Engineer: The target is an ApeI dehydratase-like domain-containing protein from a Planctomycetota bacterium.

Target sequence: MTPFADAQLALRSHQADGLDGARGEACFHPDLPVFGGHFPGNPLVPGVYQLALVCQLMQAVAGLGQLQLLAIERCKWTRPLRPDDLLTVSARWQALEAGGWQVDGQVSAAAGRACQCRLRVASR

Starting minibinder: MKQVFVFIPLENNKVKYIKLDKIPTEEELRELLKKAKYLFLDYSEDGEVKTYFVSLENGKIKYEEF

Predicted structure:
Amino acid sequence: MTPFADAQLALRSHQADGLDGARGEACFHPDLPVFGGHFPGNPLVPGVYQLALVCQLMQAVAGLGQLQLLAIERCKWTRPLRPDDLLTVSARWQALEAGGWQVDGQVSAAAGRACQCRLRVASR
Amino acid sequence: MKQVFVFIPLENNKVKYIKLDKIPTEEELRELLKKAKYLFLDYSEDGEVKTYFVSLENGKIKYEEF
């Protein structure tokens, strides 16, 4: 089971936001296997799934092959997310001198921001 | 009753996860951190869920609550 594959399926729409940015809409299906154990009677979207969603958004908009998450430079989760929540996701990336990209991402629900992160990624 | 979920990022965007009924000891966390640079520890108690980003720095386990 991979959070990246589940996040790809959760991404419902995407569009470019300038040359180095993206926005999209997402929703995690309640029947994903992870919700059976995370947590029974209280299904919640794991934080790592939200990071994967940012990566999948960049992948879709930038027209890249699969990206590999190399590092989590910073992350903060401030609100719980649940299956069927309507989510917005955004990403903005900057090429790095050593190769790959730094990606600043956010995931939000109607109530507000749930995830803010800075990731380092590269083409696989 | 505590419900614990550990996410262990591996190479090639794979993530292994483990369901537990208790919070791992520091010795157990050290063993997991031999295989990964960091892990996420999610637990639920009394309807409240907390996520910890757990890493090993200079031989010491570092917890960051989110």

Analyst: Every structure and every effect on binding here is a computed prediction, not a measurement.

Engineer: What do V4L and F7D do together?

Analyst: They give a predicted loss, so the starting design remains the running best. In the binder's first strand, Val4 only grazes target Phe39, while Phe7 lies against target His38, Pro46 and Val48. The mutant has no reliable pose. A charge probably suits that largely nonpolar patch poorly, though either edit could be responsible.

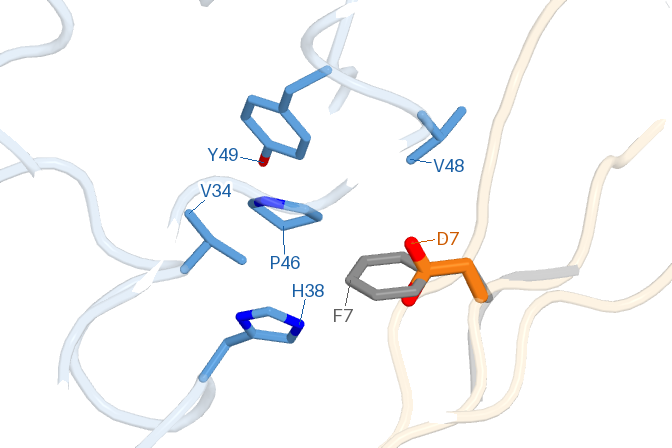
F7D, overlaid on the earlier pose, near target His38, Pro46 and Val48, with the old side chain gray, the new one orange and target residues blue. In every panel, a dashed line is a polar contact in that particular model; only those that persist from model to model count as bonds in the text.

Engineer: And Y17F, in the second strand?

Analyst: Predicted binding is essentially unchanged. Binder Tyr17 touches target Met1, while phenylalanine makes no consistent contact, so that interaction seems dispensable.

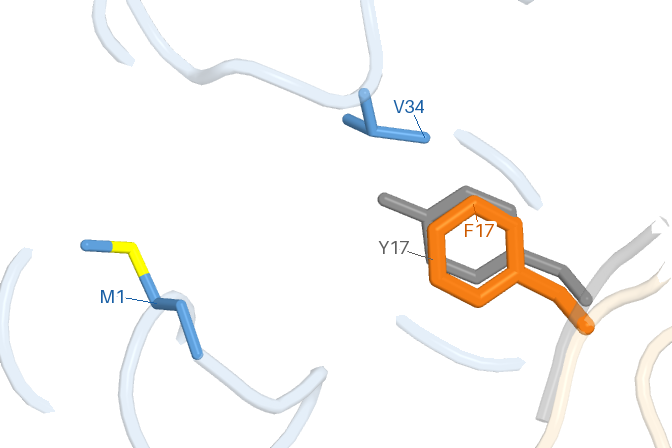
Y17F beside target Met1 and Val34.

Engineer: How about T51Q with F66N?

Analyst: A large predicted gain makes this the running best. In the fourth strand, binder Gln51 keeps threonine's contact with target Trp77 and reaches far enough to hydrogen-bond to the target's Val45 backbone. At the binder's tail, Asn66 largely gives up phenylalanine's packing on target Cys75 and Trp77. Binder Val15 and Asp42 also gain backbone hydrogen bonds, to target Met1 and Gly47 respectively. Neither edit can be credited alone.

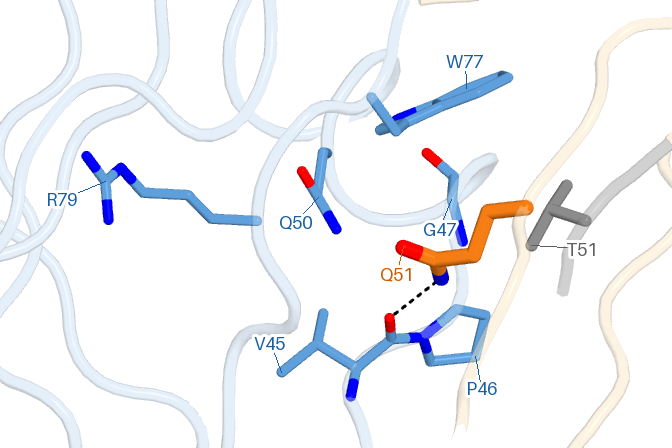
T51Q with target Val45, Gly47 and Trp77.

Engineer: What does V15L do to that design?

Analyst: It is predicted to weaken binding. In the second strand, leucine keeps valine's contacts with target Met1 and Pro3 and adds Val48, but binder Phe7 loses Val48. The longer side chain may displace its neighbor.

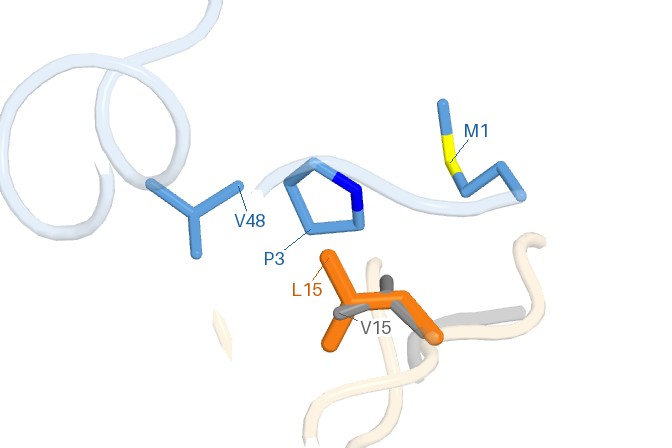
V15L among target Met1, Pro3 and Val48.

Engineer: What about N66D?

Analyst: The prediction hardly moves. Binder Asn66 skims target Lys76, Trp77 and Thr78, and aspartate forms a backbone hydrogen bond with Lys76 to no evident benefit. Asn66 stays.

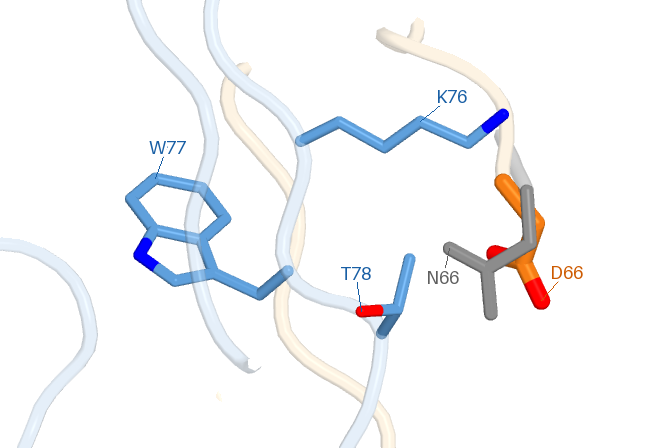
N66D near target Lys76, Trp77 and Thr78.

Engineer: And N13Y, in the loop before the second strand?

Analyst: That brings a large predicted loss. Binder Asn13 touches target Phe4 and hydrogen-bonds to Gln68 and the backbones of Leu67 and Leu69. Tyrosine packs more widely but loses the Leu69 bond. A compact amide may fit this strand edge better than a bulky ring.

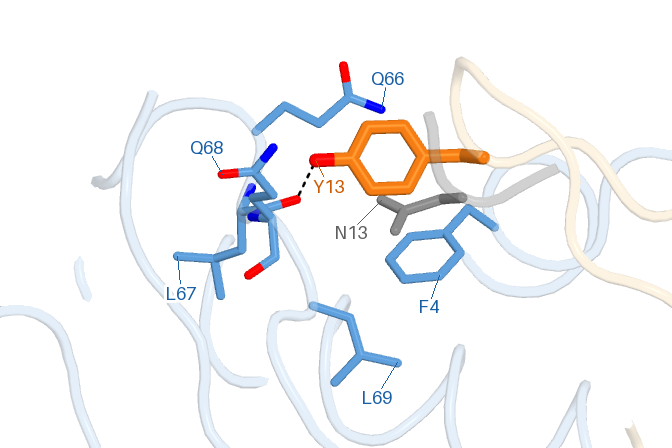
N13Y with target Phe4, Leu67, Gln68 and Leu69.

Engineer: How does F53R fare?

Analyst: It is predicted to weaken binding sharply. Binder Phe53, in the fourth strand, covers target Ile72, Cys75 and Trp77. With arginine the pose is uncertain, plausibly because a flexible, charged group replaces a ring on a hydrophobic surface.

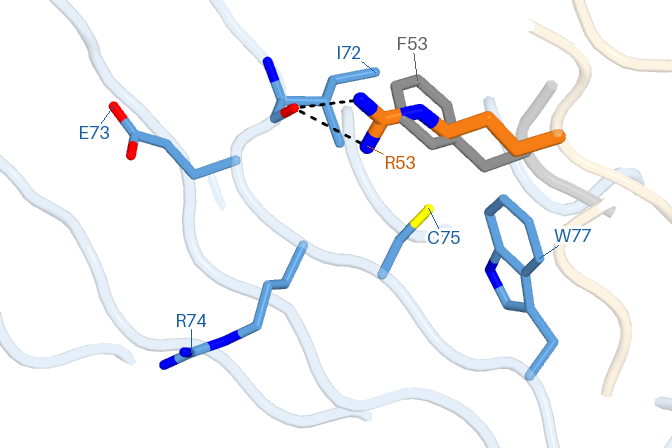
F53R facing target Ile72, Cys75 and Trp77.

Engineer: What about F7Q plus N66R?

Analyst: The predicted loss is large, with no dependable pose. Glutamine removes binder Phe7's ring from target Met1, His38, Pro46 and Val48, while arginine replaces the loosely engaged Asn66 near target Lys76. Both mutants lacking Phe7 fare badly, suggesting the ring matters, but each carries another edit.

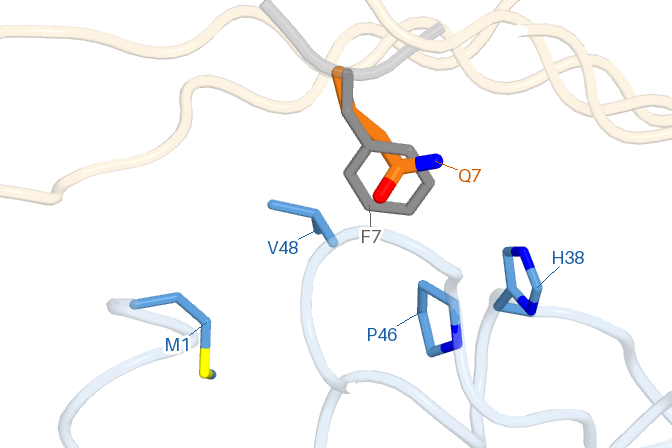
F7Q near target Met1, His38, Pro46 and Val48.

Engineer: And F5Y with F40D?

Analyst: Predicted binding stays level, so neither is kept. In the first strand, binder Tyr5 retains the packing on target Gly37, His38 and Phe39 and adds a hydrogen bond to Gly37's backbone. In the third, Asp40 gives up phenylalanine's contacts with target Leu51 and Ile72 but bonds to the Gly47 and Val48 backbones, while binder Asp42 loses its Gly47 bond. The new bonds may offset the lost packing.

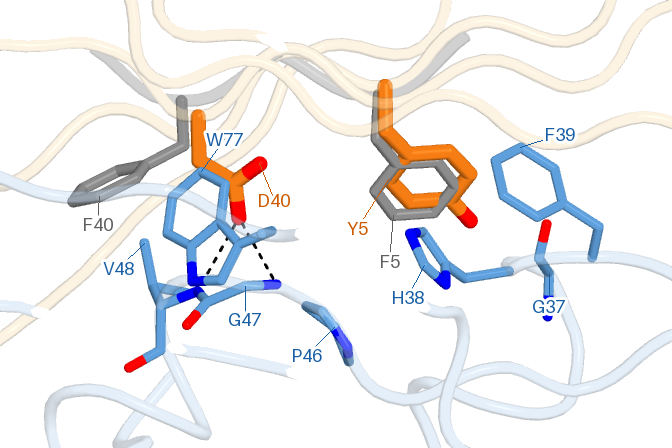
F5Y and F40D with target Gly37, His38, Phe39, Gly47, Val48 and Trp77.

Engineer: What does S44M change?

Analyst: Very little in predicted binding. Serine and methionine both rest against target Phe39 from the binder's third strand, and the extra length finds no new partner.

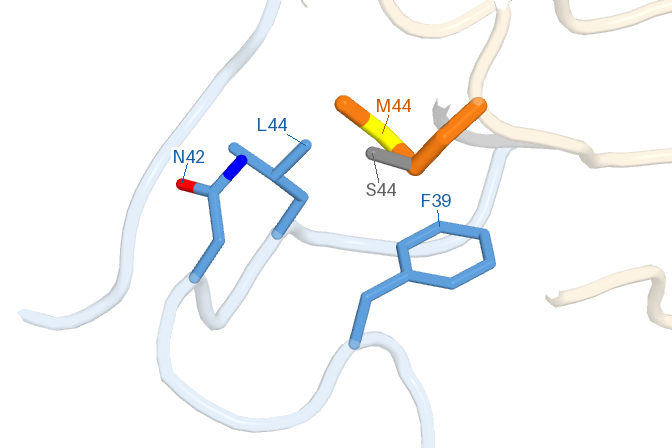
S44M near target Phe39, Asn42 and Leu44.

Engineer: How about D42E with F53D?

Analyst: Together they cause a large predicted loss and leave the pose unresolved. Binder Asp42, in the third strand, hydrogen-bonds to target His38 and the Gly47 backbone, and glutamate may be too long for that. Aspartate also replaces binder Phe53's hydrophobic packing with a charge, which might suffice, judging by F53R.

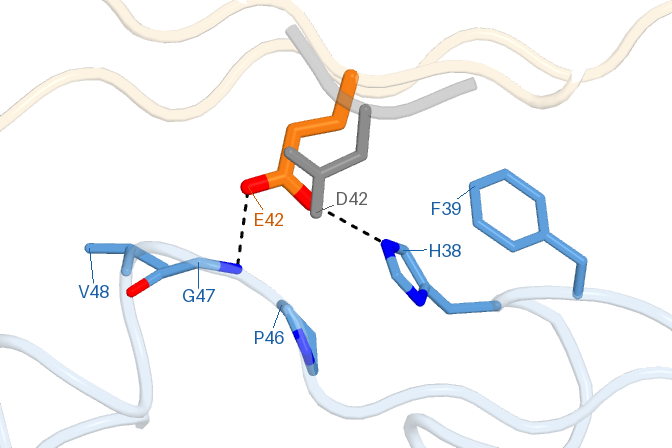
D42E near target His38, Pro46 and Gly47.

Engineer: And N12E?

Analyst: There is no appreciable predicted change. The binder's loop residue Asn12 hydrogen-bonds to target Arg124, whereas glutamate only brushes Arg124 and Gln68. Opposite charges alone apparently earn nothing here.

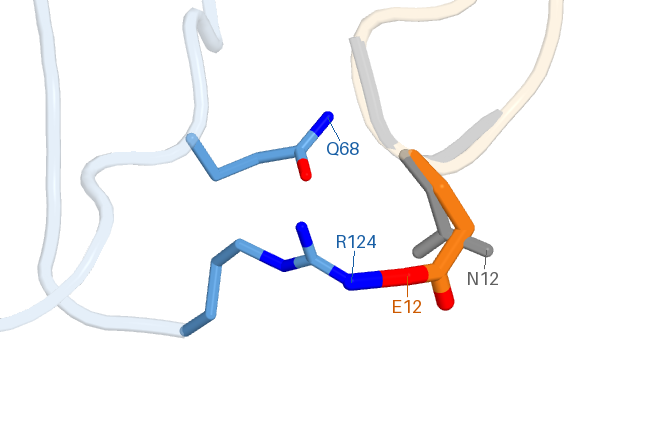
N12E beside target Gln68 and Arg124.

Engineer: What happens with V15N and S44D?

Analyst: Binding is predicted to weaken greatly. Binder Asn15 still touches target Pro3 but loses valine's packing and backbone bond with Met1. Binder Asp44 meets target Phe39 as serine does, and binder Asp42 loses its bond to target Gly47. Lost nonpolar contact or the added charge could be responsible.

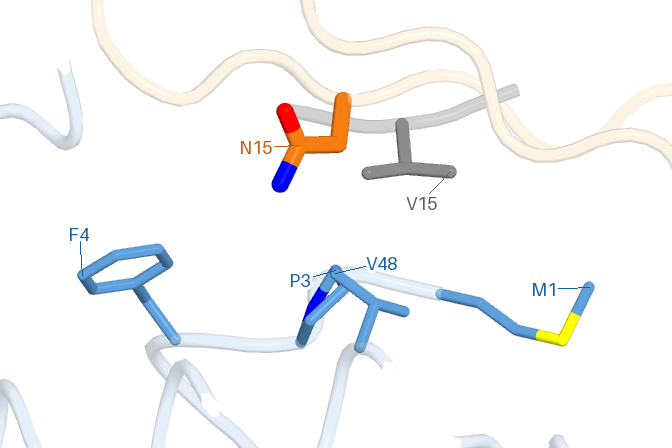
V15N with target Met1, Pro3 and Phe4.

Engineer: What about K14F, in the second strand?

Analyst: It gives a predicted loss. Binder Lys14 has only slight contact with target Met1 and Thr2. Phenylalanine settles against Thr2, but binder Phe5 loses target Phe39, and binder Phe7 and Val15 lose their packing and backbone bond, respectively, with Met1. The new contact seems to cost more than it brings.

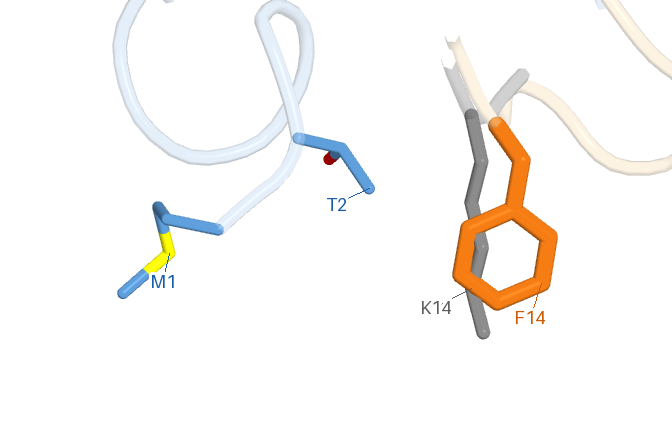
K14F beside target Met1 and Thr2.

Engineer: And Y38I?

Analyst: It is predicted to strengthen binding and becomes the running best. From the loop before the binder's third strand, Tyr38 touches only target Ile72, while isoleucine reaches Leu69, Ala71 and Ile72. A branched aliphatic group probably fits this nonpolar stretch better, even though binder Asn13 loses its packing on target Gln68 and its Leu69 bond.

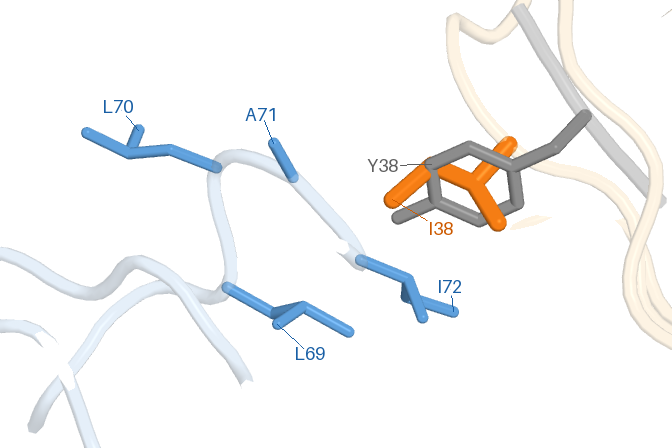
Y38I against target Leu69, Ala71 and Ile72.

Engineer: How does Q51I compare with that?

Analyst: It comes out about even in the prediction, so Gln51 stays. Isoleucine drops the hydrogen bond to target Val45 but packs against Gly47 and Trp77. That bond therefore looks replaceable.

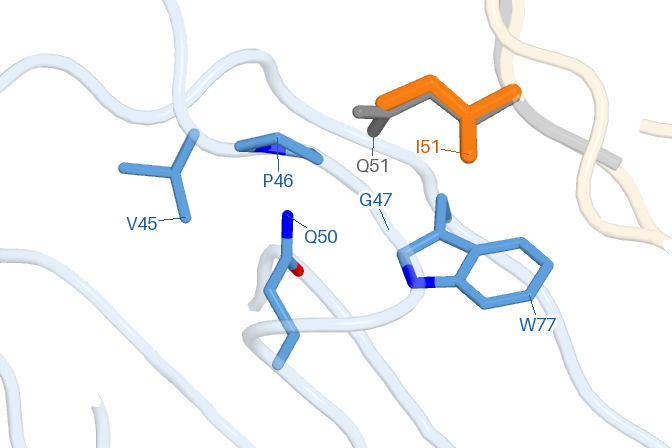
Q51I with target Val45, Gly47 and Trp77.

Engineer: What about F40I with Y52A?

Analyst: The pair is predicted to be neutral and isn't carried forward. Binder Ile40 keeps target Val48, Ile72 and Trp77 but loses Leu51. In the fourth strand, binder residue 52 only grazes target Trp77, whether tyrosine or alanine.

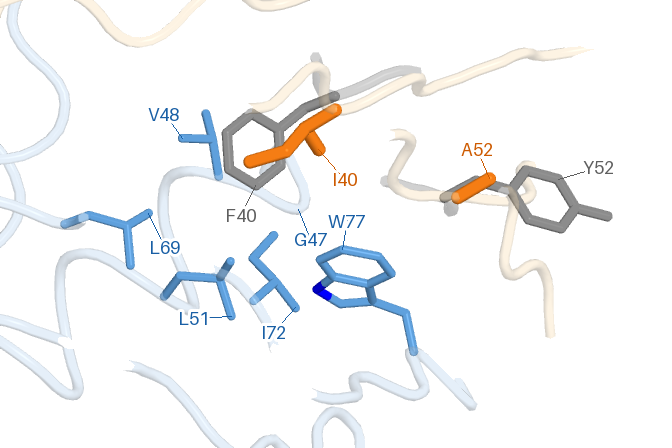
F40I and Y52A with target Val48, Leu51, Ile72 and Trp77.

Engineer: And I38R with D42N?

Analyst: A large predicted loss follows, with no trustworthy pose. Arginine puts a charge where binder Ile38 meets target Leu69, Ala71 and Ile72. Asparagine removes the charge from binder Asp42, the partner of target His38 and Gly47. Either could be the cause.

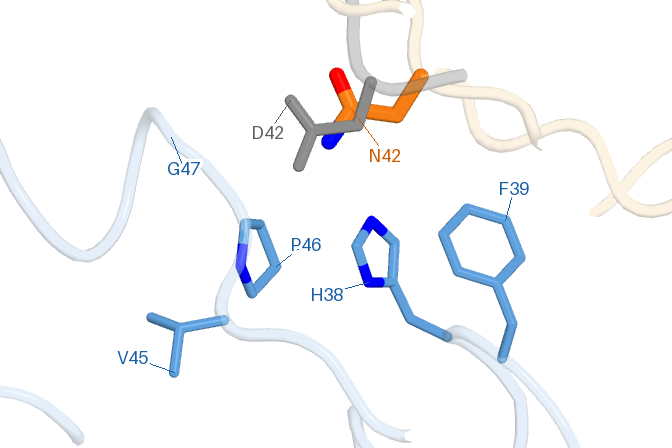
D42N near target His38 and Gly47.

Engineer: What does F40I do alone?

Analyst: It is predicted to weaken binding substantially. Isoleucine keeps target Val48 and Trp77 but misses both Leu51 and Ile72, while binder Val15 loses target Met1 and binder Ile38 loses target Leu69. Size alone cannot explain this, since the mutants pairing F40D with F5Y and F40I with Y52A hold level. The effect seems to depend on other binder residues, and the contacts don't show how Y52A compensates.

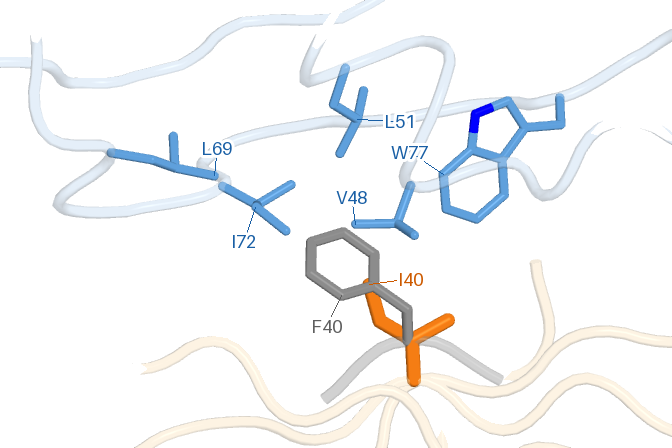
F40I among target Val48, Leu51, Ile72 and Trp77.

Engineer: Which design is best overall?

Analyst: The one carrying T51Q, F66N and Y38I, with a large predicted gain over the start and a confidently modelled interface.

Final sequence: MKQVFVFIPLENNKVKYIKLDKIPTEEELRELLKKAKILFLDYSEDGEVKQYFVSLENGKIKYEEN

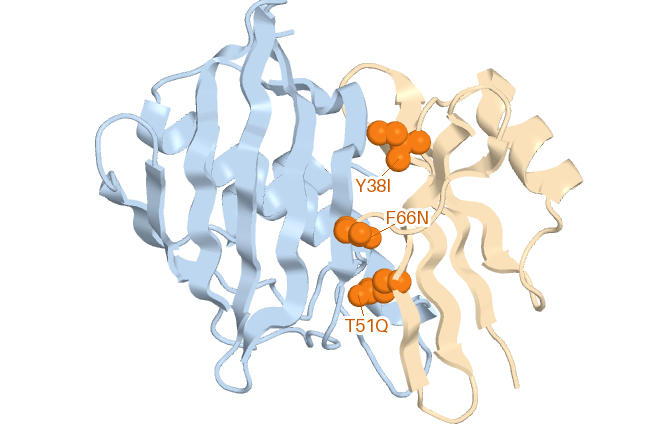
The final complex, with the target pale blue, the binder pale orange and side chains that differ from the start as orange spheres.

Engineer: So what does this target want from a binder?

Analyst: The predictions favor nonpolar cover of the target's Leu69 to Trp77 stretch, with branched Ile38 and aromatic Phe53. Binder Phe40 is the safest choice against target Val48, Leu51, Ile72 and Trp77, as its replacements hold level only alongside another edit. Around target His38 and Phe39, they favor rings at binder positions 5 and 7 and hydrogen bonding from Asp42, though those positions are never edited alone.

Compact side chains are preferred at binder Asn13, by the target's Leu67 backbone, and Val15, by target Met1 and Pro3. Binder position 51 accepts glutamine or isoleucine against target Trp77, and position 66 asparagine or aspartate. The predictions argue against a charge at binder position 53, probably also at 7 and 38, and against bulkier hydrophobic groups at 13 to 15, where added contacts come with predicted losses.